User: The target is a DUF3077 domain-containing protein from Pseudomonas, possibly just one domain of it. What is its binding site like?

Target: MSRLENTPAPSAAQQAVTTGLSFQMSRDTGNALLAVKEGQPVSEALRLSSQLLDGVTCLLRQINDDTEGELQGLEILAIQMVLEVANSINVACVRGLERVGGEA

Starting minibinder: DFIADADFFSFAFDLYRELADAARGSGDSEFKREVRRKLIRLLEILADINREFYDFAEKAKRQ

Folding the sequences together gives this model.
């Protein structure tokens, strides 16, 4: 269909969007509590992922001497959850870019 | 490539989780302080990967 100058809708080839990606599975139901929403511009999603990592790094530097240098378990867990969000965003972006490139 | 960068990010995140779990299981304050230093290094690596990943996506768009 795209061979006869019957081109797809504008922007599909130039601007990748996220796929949907579920994560943070509930241990009670097995259902995902969180998801990356399909259809979001990859550049905006990666900006958010980058801001999350910058924020976490900044928080770790602030904590460095405030509590005599010891991280609490809940602080480590909270950072881990933010990293999982960032990782999920990155994966959803990869899949979106692969879809534009024709990868299975 | 792009997929390899995402795979490496996921690997580093898994390592973060393993170190975090080890620190939670320990009552040794000096060990926990050492793990925090390692976690900061891991975050710096993750940020570098993510920054290059973002730069790659921006170049591909040429906007």
């Amino acid at each position: 269909m795209s061979r006869l100058e019957n081109t797809p809708a504008p922007s599909a080839a130039q601007q990748a969007v996220t796929t949907g990606l579920s994560f943070q599975m509930s241990r009670d139901t097995g259902n995902a509590l969180l998801a990356v929403k399909e259809g979001q511009p990859v550049s905006e999603a990666l900006r958010l992922s980058s801001q999350l990592l910058d924020g976490v790094t900044c928080l770790l530097r602030q904590i460095n001497d405030d509590t005599e240098g010891e991280l609490q378990g809940l602080e480590i867990l909270a950072i881990q959850m933010v990293l999982e969000v960032a990782n999920s965003i990155n994966v959803a972006c990869v899949r979106g870019l692969e879809r534009v490139g024709g990868e299975a | 490539d792009f997929i390899a960068d995402a795979d490496f990010f996921s690997f580093a995140f898994d390592l973060y989780r393993e170190l975090a779990d080890a620190a939670r299981g320990s009552g040794d304050s000096e060990f926990k302080r050492e793990v925090r230093r390692k976690l900061i290094r891991l975050l710096e690596i993750l940020a570098d990967i993510n920054r290059e990943f973002y730069d790659f996506a921006e170049k591909a768009k040429r906007q």

Model: The site is mostly helical. Nonpolar target residues such as Leu53, Leu60, Leu83 and Val94 lie among polar ones such as Asn87 and Asn90, with a loop from Asp66 to Leu71 alongside. The binder lays two helices against it. All structures and outcomes here are model predictions, so experiments might show something different.

User: In the first round, which direction does binding move with p.Phe2Tyr + p.Gln63Asn?

Model: Downward, by prediction, so the starting design remains the parent sequence. Binder Phe2 rests against target Cys93, Val94 and Leu97, while binder Gln63 only grazes the target. A hydroxyl may suit that greasy patch poorly, but the variant has no reliable pose to check.

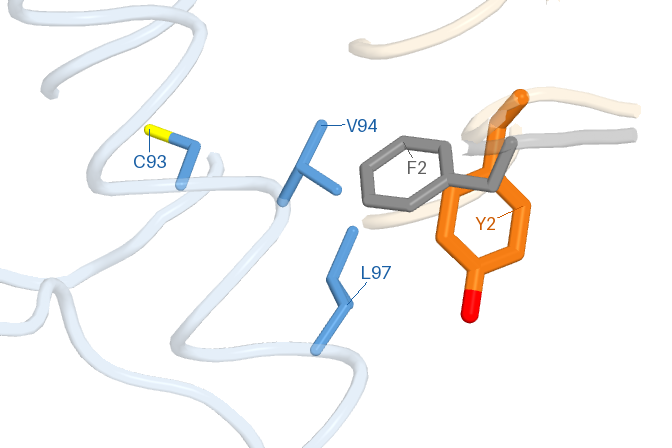
The p.Phe2Tyr replacement beside target Cys93, Val94 and Leu97, with the old side chain gray, the new one orange and target residues blue. Dashes in these pictures mark polar contacts in a single prediction; a bond that most other predictions lack is treated as absent in the text.

User: Would p.Phe9Val + p.Ser29Arg strengthen the binder's grip?

Model: No, the predicted grip weakens. Binder Phe9 reaches target Leu53, Ala86 and Asn87, whereas binder Ser29 has no stable contact. Valine may be too short to fill the ring's space, though the variant's placement is uncertain.

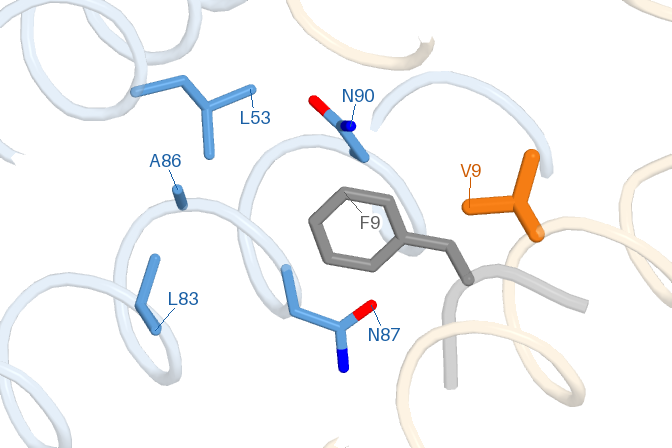
The p.Phe9Val replacement near target Leu53, Ala86 and Asn87.

User: Does p.Phe2Asp + p.Leu43Phe make the binder stickier?

Model: No, it is predicted to be less sticky, with no dependable pose. Aspartate brings charge to binder Phe2's nonpolar patch. Phenylalanine may crowd the space binder Leu43 fills among target Val56, Leu60, Ile79 and Leu83. Either could be responsible.

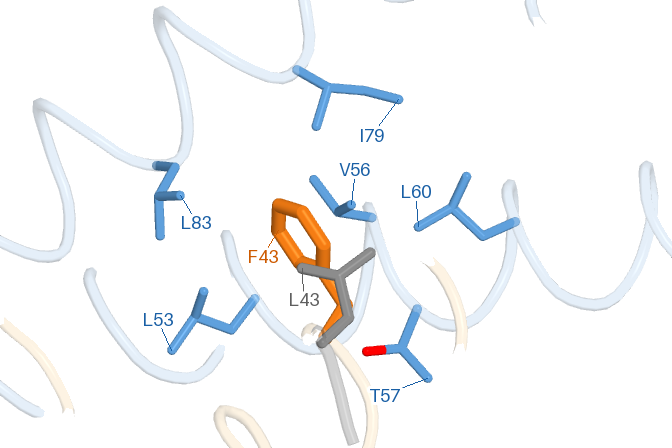
The p.Leu43Phe replacement among target Val56, Leu60, Ile79 and Leu83.

User: Describe the change in predicted affinity from p.Phe53Val + p.Glu58Asp.

Model: Predicted affinity falls. Binder Phe53 lies against target Asn90, and binder Glu58 makes no lasting contact. Valine has less reach and both new residues favor helices less, but without a trustworthy pose these explanations are tentative.

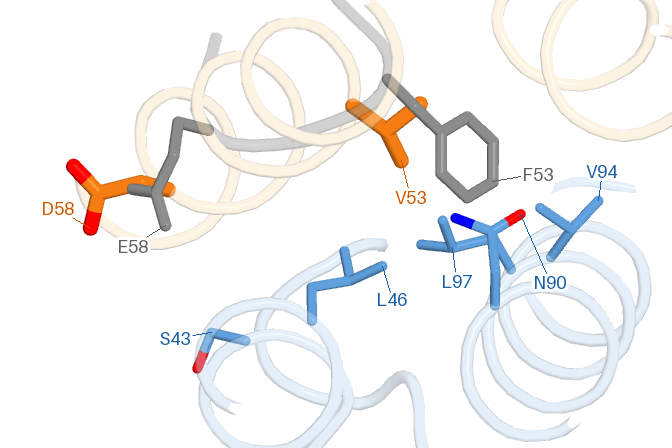
The p.Phe53Val + p.Glu58Asp replacements, with target Leu46, Asn90 and Val94.

User: Does p.Arg33Lys + p.Asn50Thr undermine what the parent sequence does well?

Model: No, it keeps pace in the predictions, and is not adopted. Binder Lys33 meets target Gly69 and Glu70, in a loop the arginine only brushed. Binder Thr50 keeps asparagine's contact with target Leu53, adds Ser49 and Ser50, and hydrogen-bonds to Asn90. Binder Phe2 and Phe9 lose some contacts, perhaps offsetting this.

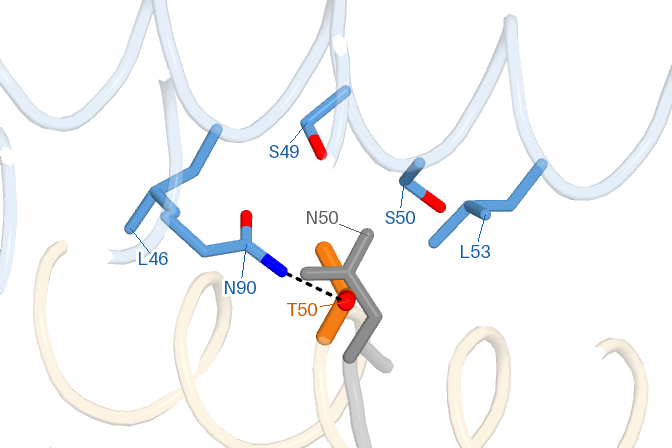
The p.Asn50Thr replacement beside target Ser49, Ser50, Leu53 and Asn90.

User: Suppose someone swapped in p.Arg36Gln + p.Phe53Leu. Would that be an upgrade?

Model: More of a wash, as modelled, so the parent sequence stays. Binder Gln36 keeps arginine's hydrogen bond to target Asn64 and adds one to the Gly69 backbone. The binder's new leucine trades target Asn90 for Leu46 and Val94, suggesting that position 53 can do without a ring.

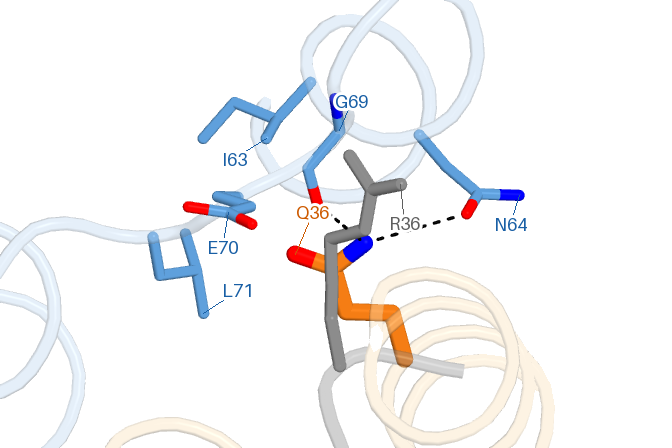
The p.Arg36Gln replacement near target Asn64, Gly69 and Leu71.

User: Which way does binding go with p.Phe2Met + p.Arg24Glu?

Model: Predicted binding goes down, and the pose is unresolved. Flexible methionine may cover the target's Leu97 patch less well than the binder's flat ring. Binder Arg24 only skims target Leu77, but reversing its charge could also matter.

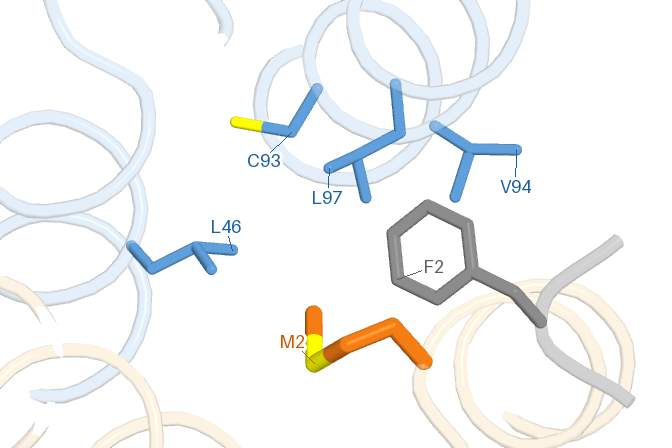
The p.Phe2Met replacement beside target Cys93, Val94 and Leu97.

User: Would p.Phe9Asn + p.Phe13Asn + p.Tyr54Ser tighten the grip?

Model: No, the predicted grip is far weaker. In the parent sequence, Phe9 covers target Leu53, Phe13 covers target Leu83 and Glu84, and Tyr54 leans on target Arg47. Small polar side chains probably sacrifice much of that buried surface, although no credible pose emerges.

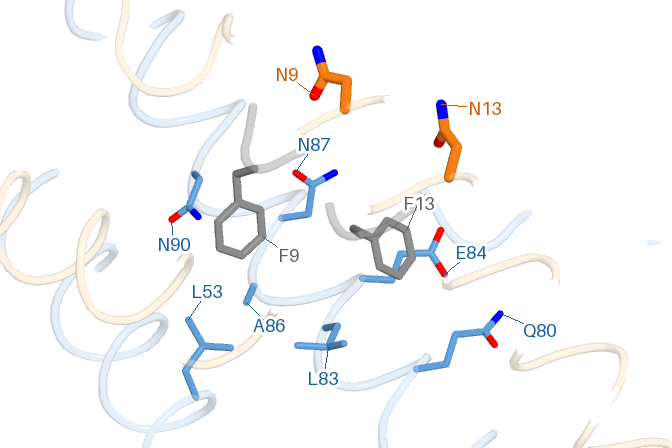
The p.Phe9Asn + p.Phe13Asn replacements, laid onto the parent sequence's pose, near target Leu53, Leu83 and Asn87.

User: Is the binder stickier with p.Ile3Arg + p.Lys61Glu?

Model: Yes, it is predicted to be stickier, and this becomes the parent sequence. Binder Ile3 hardly reaches target Val94 and Glu98, but arginine forms a salt bridge with Glu98. Binder Glu61 hydrogen-bonds to target Ser43, which lysine only grazed. Both turn marginal contacts into specific pairings, and either may contribute.

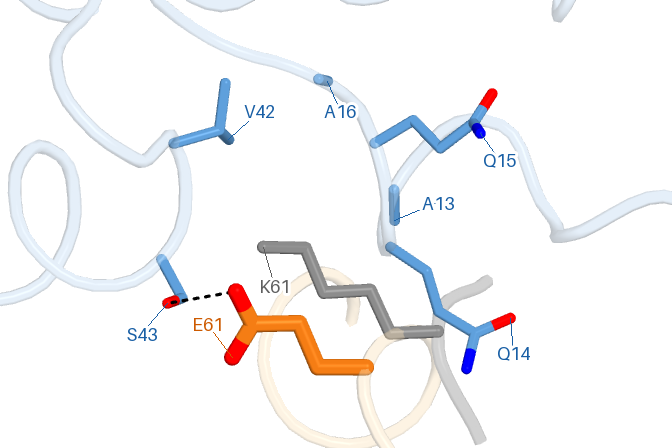
The p.Lys61Glu replacement near target Gln14 and Ser43.

User: What happens to predicted affinity with p.Ile40Leu + p.Phe53Met?

Model: Predicted affinity rises, and both replacements carry forward. Binder Leu40 keeps isoleucine's contact with target Leu60 and adds Arg61. Binder Met53 touches target Leu46, as Phe53 does in the parent sequence, and also Asn90. Both stay hydrophobic, with shapes that plausibly fit better.

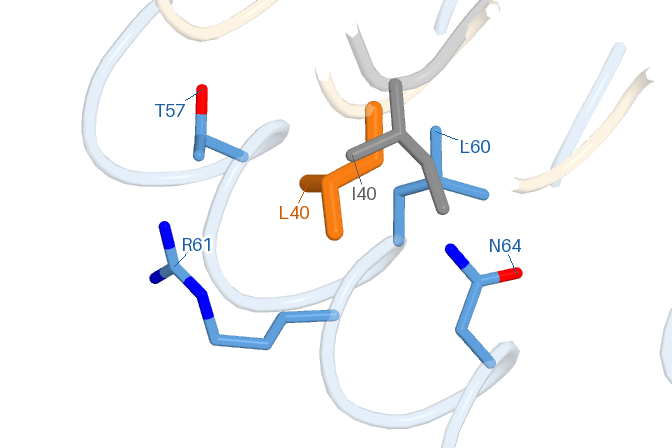
The p.Ile40Leu replacement beside target Leu60 and Arg61.

User: Does p.Ala57Ser + p.Glu61Pro undercut the parent sequence?

Model: No, predicted binding keeps up, though the pair is not retained. Binder Ser57 touches target Ser43 just as alanine does. Binder Pro61 gives up glutamate's hydrogen bonds to target Gln14 and Ser43, so those bonds appear dispensable.

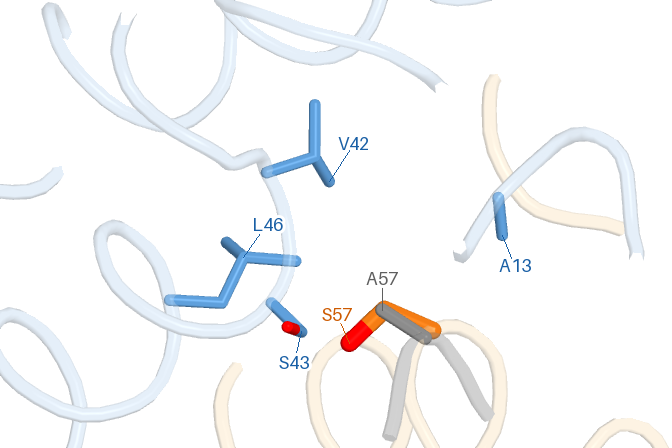
The p.Ala57Ser replacement next to target Ser43.

User: Would swapping in p.Leu46Met + p.Asn50His be an upgrade?

Model: No, the predictions make it about even, leaving the parent sequence unchanged. Binder Met46 takes over leucine's contact with target Leu83. Binder His50 preserves the hydrogen bonds Asn50 now makes to target Ser49 and Asn90, and touches more surface, while contacts with target Ile79 and Gln14 lapse elsewhere.

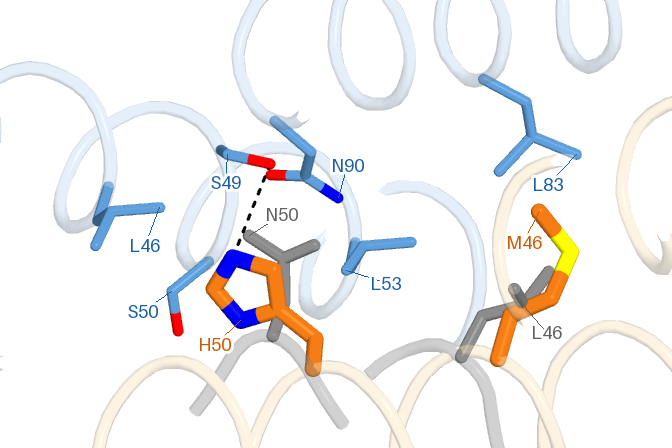
The p.Leu46Met + p.Asn50His replacements near target Ser49, Leu83 and Asn90.

User: In which direction does p.Phe13Leu + p.Leu40Tyr + p.Ala47Phe move binding?

Model: Downward, in the model. Binder Leu13 keeps the ring's partners, and binder Phe47 meets target Leu53 and Asp54, which alanine scarcely reaches. Binder Tyr40 gains hydrogen bonds to the target's Leu60 and Arg61 backbone, but binder Glu44 loses its salt bridge with Arg61. The bulky tyrosine may disrupt that pairing, though no replacement is isolated.

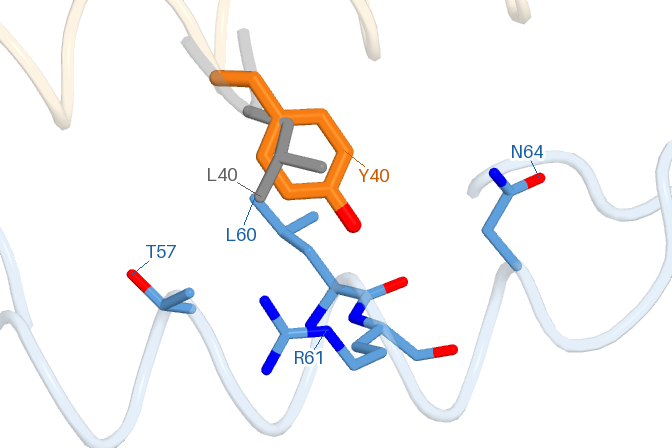
The p.Leu40Tyr replacement beside target Leu60 and Arg61.

User: Would p.Tyr16Leu + p.Gln63Ala strengthen the hold on the target?

Model: No, the computed hold weakens. Binder Tyr16 spans target Ile79, Gln80 and Leu83, whereas leucine reaches only Leu83. Neighboring contacts rearrange too. Binder Gln63 has just a faint contact with target Ser11 to lose, so the missing ring is the likelier cause.

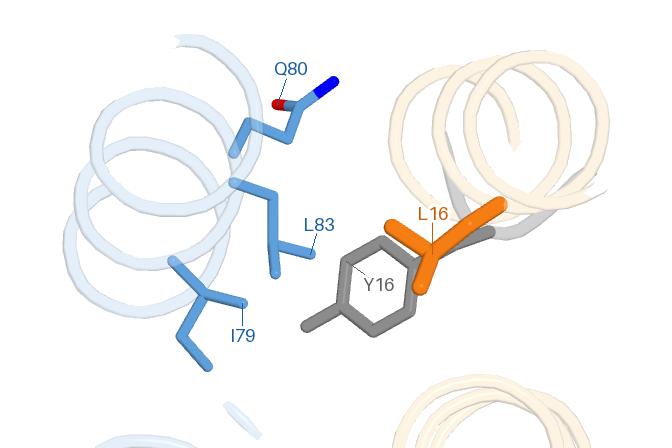
The p.Tyr16Leu replacement near target Ile79, Gln80 and Leu83.

User: Does p.Arg3Glu + p.Glu44Arg make it stickier?

Model: No, less sticky by prediction. Binder Arg3 pairs with target Glu98, and binder Glu44 with target Arg61. The replacements turn both salt bridges into close encounters between like charges, so repulsion is a natural explanation.

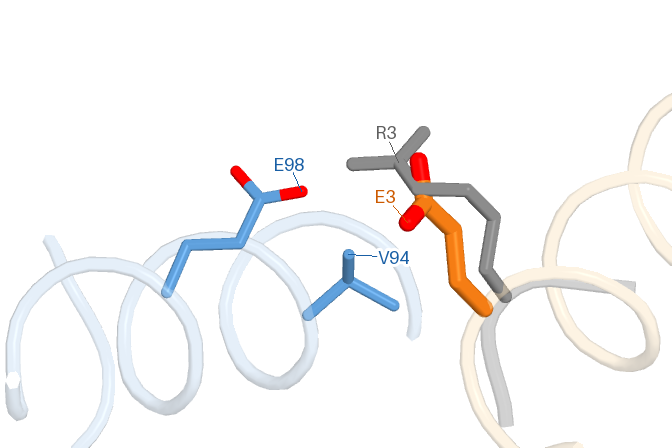
The p.Arg3Glu replacement near target Val94 and Glu98.

User: How does predicted affinity respond to p.Ala6Leu + p.Ser10Gln?

Model: Predicted affinity rises sharply, giving a new parent sequence. Binder Ala6 touches only target Val94, while leucine extends across Asn90, Val91 and Val94. Binder Gln10 keeps serine's hydrogen bond to target Asn87, and binder Arg17 gains a salt bridge with target Glu84. Leucine probably fills unused space, but the gain belongs to the pair.

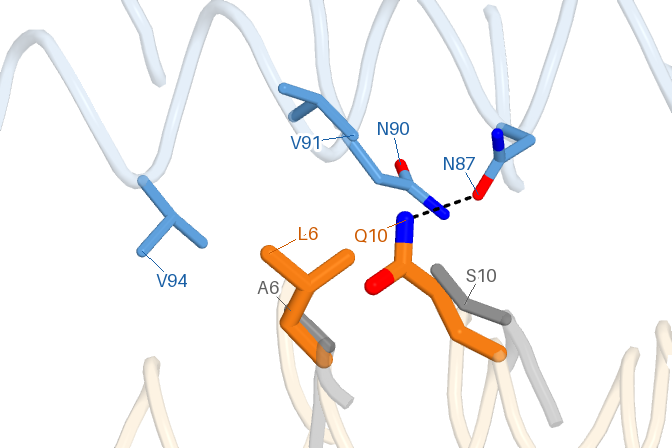
The p.Ala6Leu + p.Ser10Gln replacements against target Asn87, Asn90, Val91 and Val94.

User: Does p.Leu43Val + p.Ala47Ser + p.Glu52Gln undermine the parent sequence?

Model: No, it stays level in the predictions and is set aside. Binder Val43 keeps target Val56, Thr57 and Leu60 but loses Ile79 and Leu83. Binder Ser47 exchanges alanine's contact with target Leu53 for a hydrogen bond to Asp54, possibly compensating. Binder position 52 has no consistent partner either way.

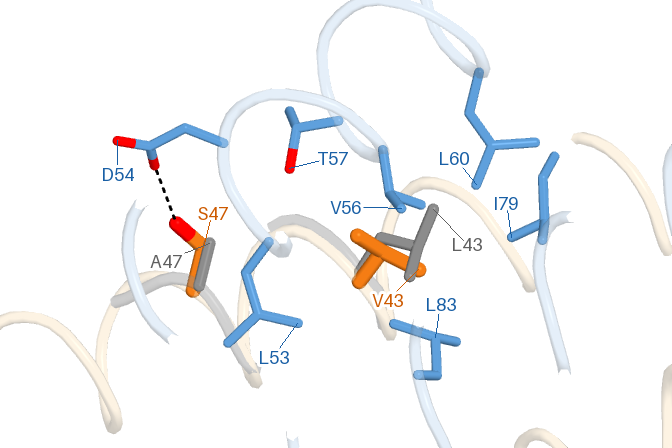
The p.Leu43Val + p.Ala47Ser replacements near target Asp54, Val56, Leu60 and Leu83.

User: Suppose someone swapped in p.Leu15Ile + p.Arg36Gln + p.Asn50Thr. Is that an upgrade?

Model: Yes, a predicted upgrade, and all are kept. Binder Gln36 retains hydrogen bonds to target Asn64 and Gly69, trading arginine's bond to the Thr67 backbone for one to Leu71. Binder Thr50 loses the hydrogen bond to target Ser49, keeps the one to Asn90 and adds contact with Leu53. Binder position 15 stays off the interface. Gln36 and Thr50 each appeared in an earlier neutral round, so the benefit may depend on their combination, on Ile15 or on the changed parent sequence.

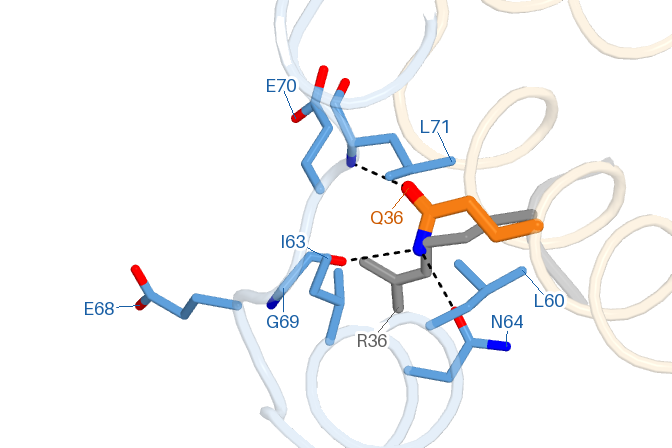
The p.Arg36Gln replacement beside target Asn64, Gly69, Glu70 and Leu71.

User: Which design is best overall?

Model: That last one, which has a confidently modelled interface and is predicted to bind far better than the start.

Final sequence: DFRADLDFFQFAFDIYRELADAARGSGDSEFKREVQRKLLRLLEILADITREMYDFAEKAERQ

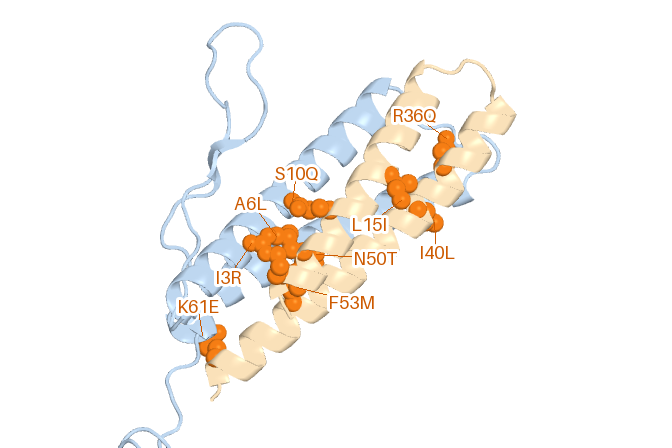
The final complex, with the target pale blue, the binder pale orange and side chains that differ from the start as orange spheres.

User: What does this target want from a binder?

Model: The predictions favor broad hydrophobic coverage of its helices. On the binder's first helix, that means aromatic residues at 2, 9, 13 and 16, plus leucine at 6 against target Val91 and Val94. On the second, they favor leucine at 40, an aliphatic side chain at 43, and leucine or methionine at 46 and 53.

Around this core, they favor binder Arg3, Arg17 and Glu44 opposite target Glu98, Glu84 and Arg61, respectively. Hydrogen-bonding side chains suit binder positions 10, 36 and 50, facing target Asn87, the Asn64 region and Asn90.

They disfavor like charges at the salt bridges, shrinking the first helix's rings or making them polar, and bulky aromatics at binder 40 or 43. Since every round combines replacements, these preferences for individual positions remain inferences.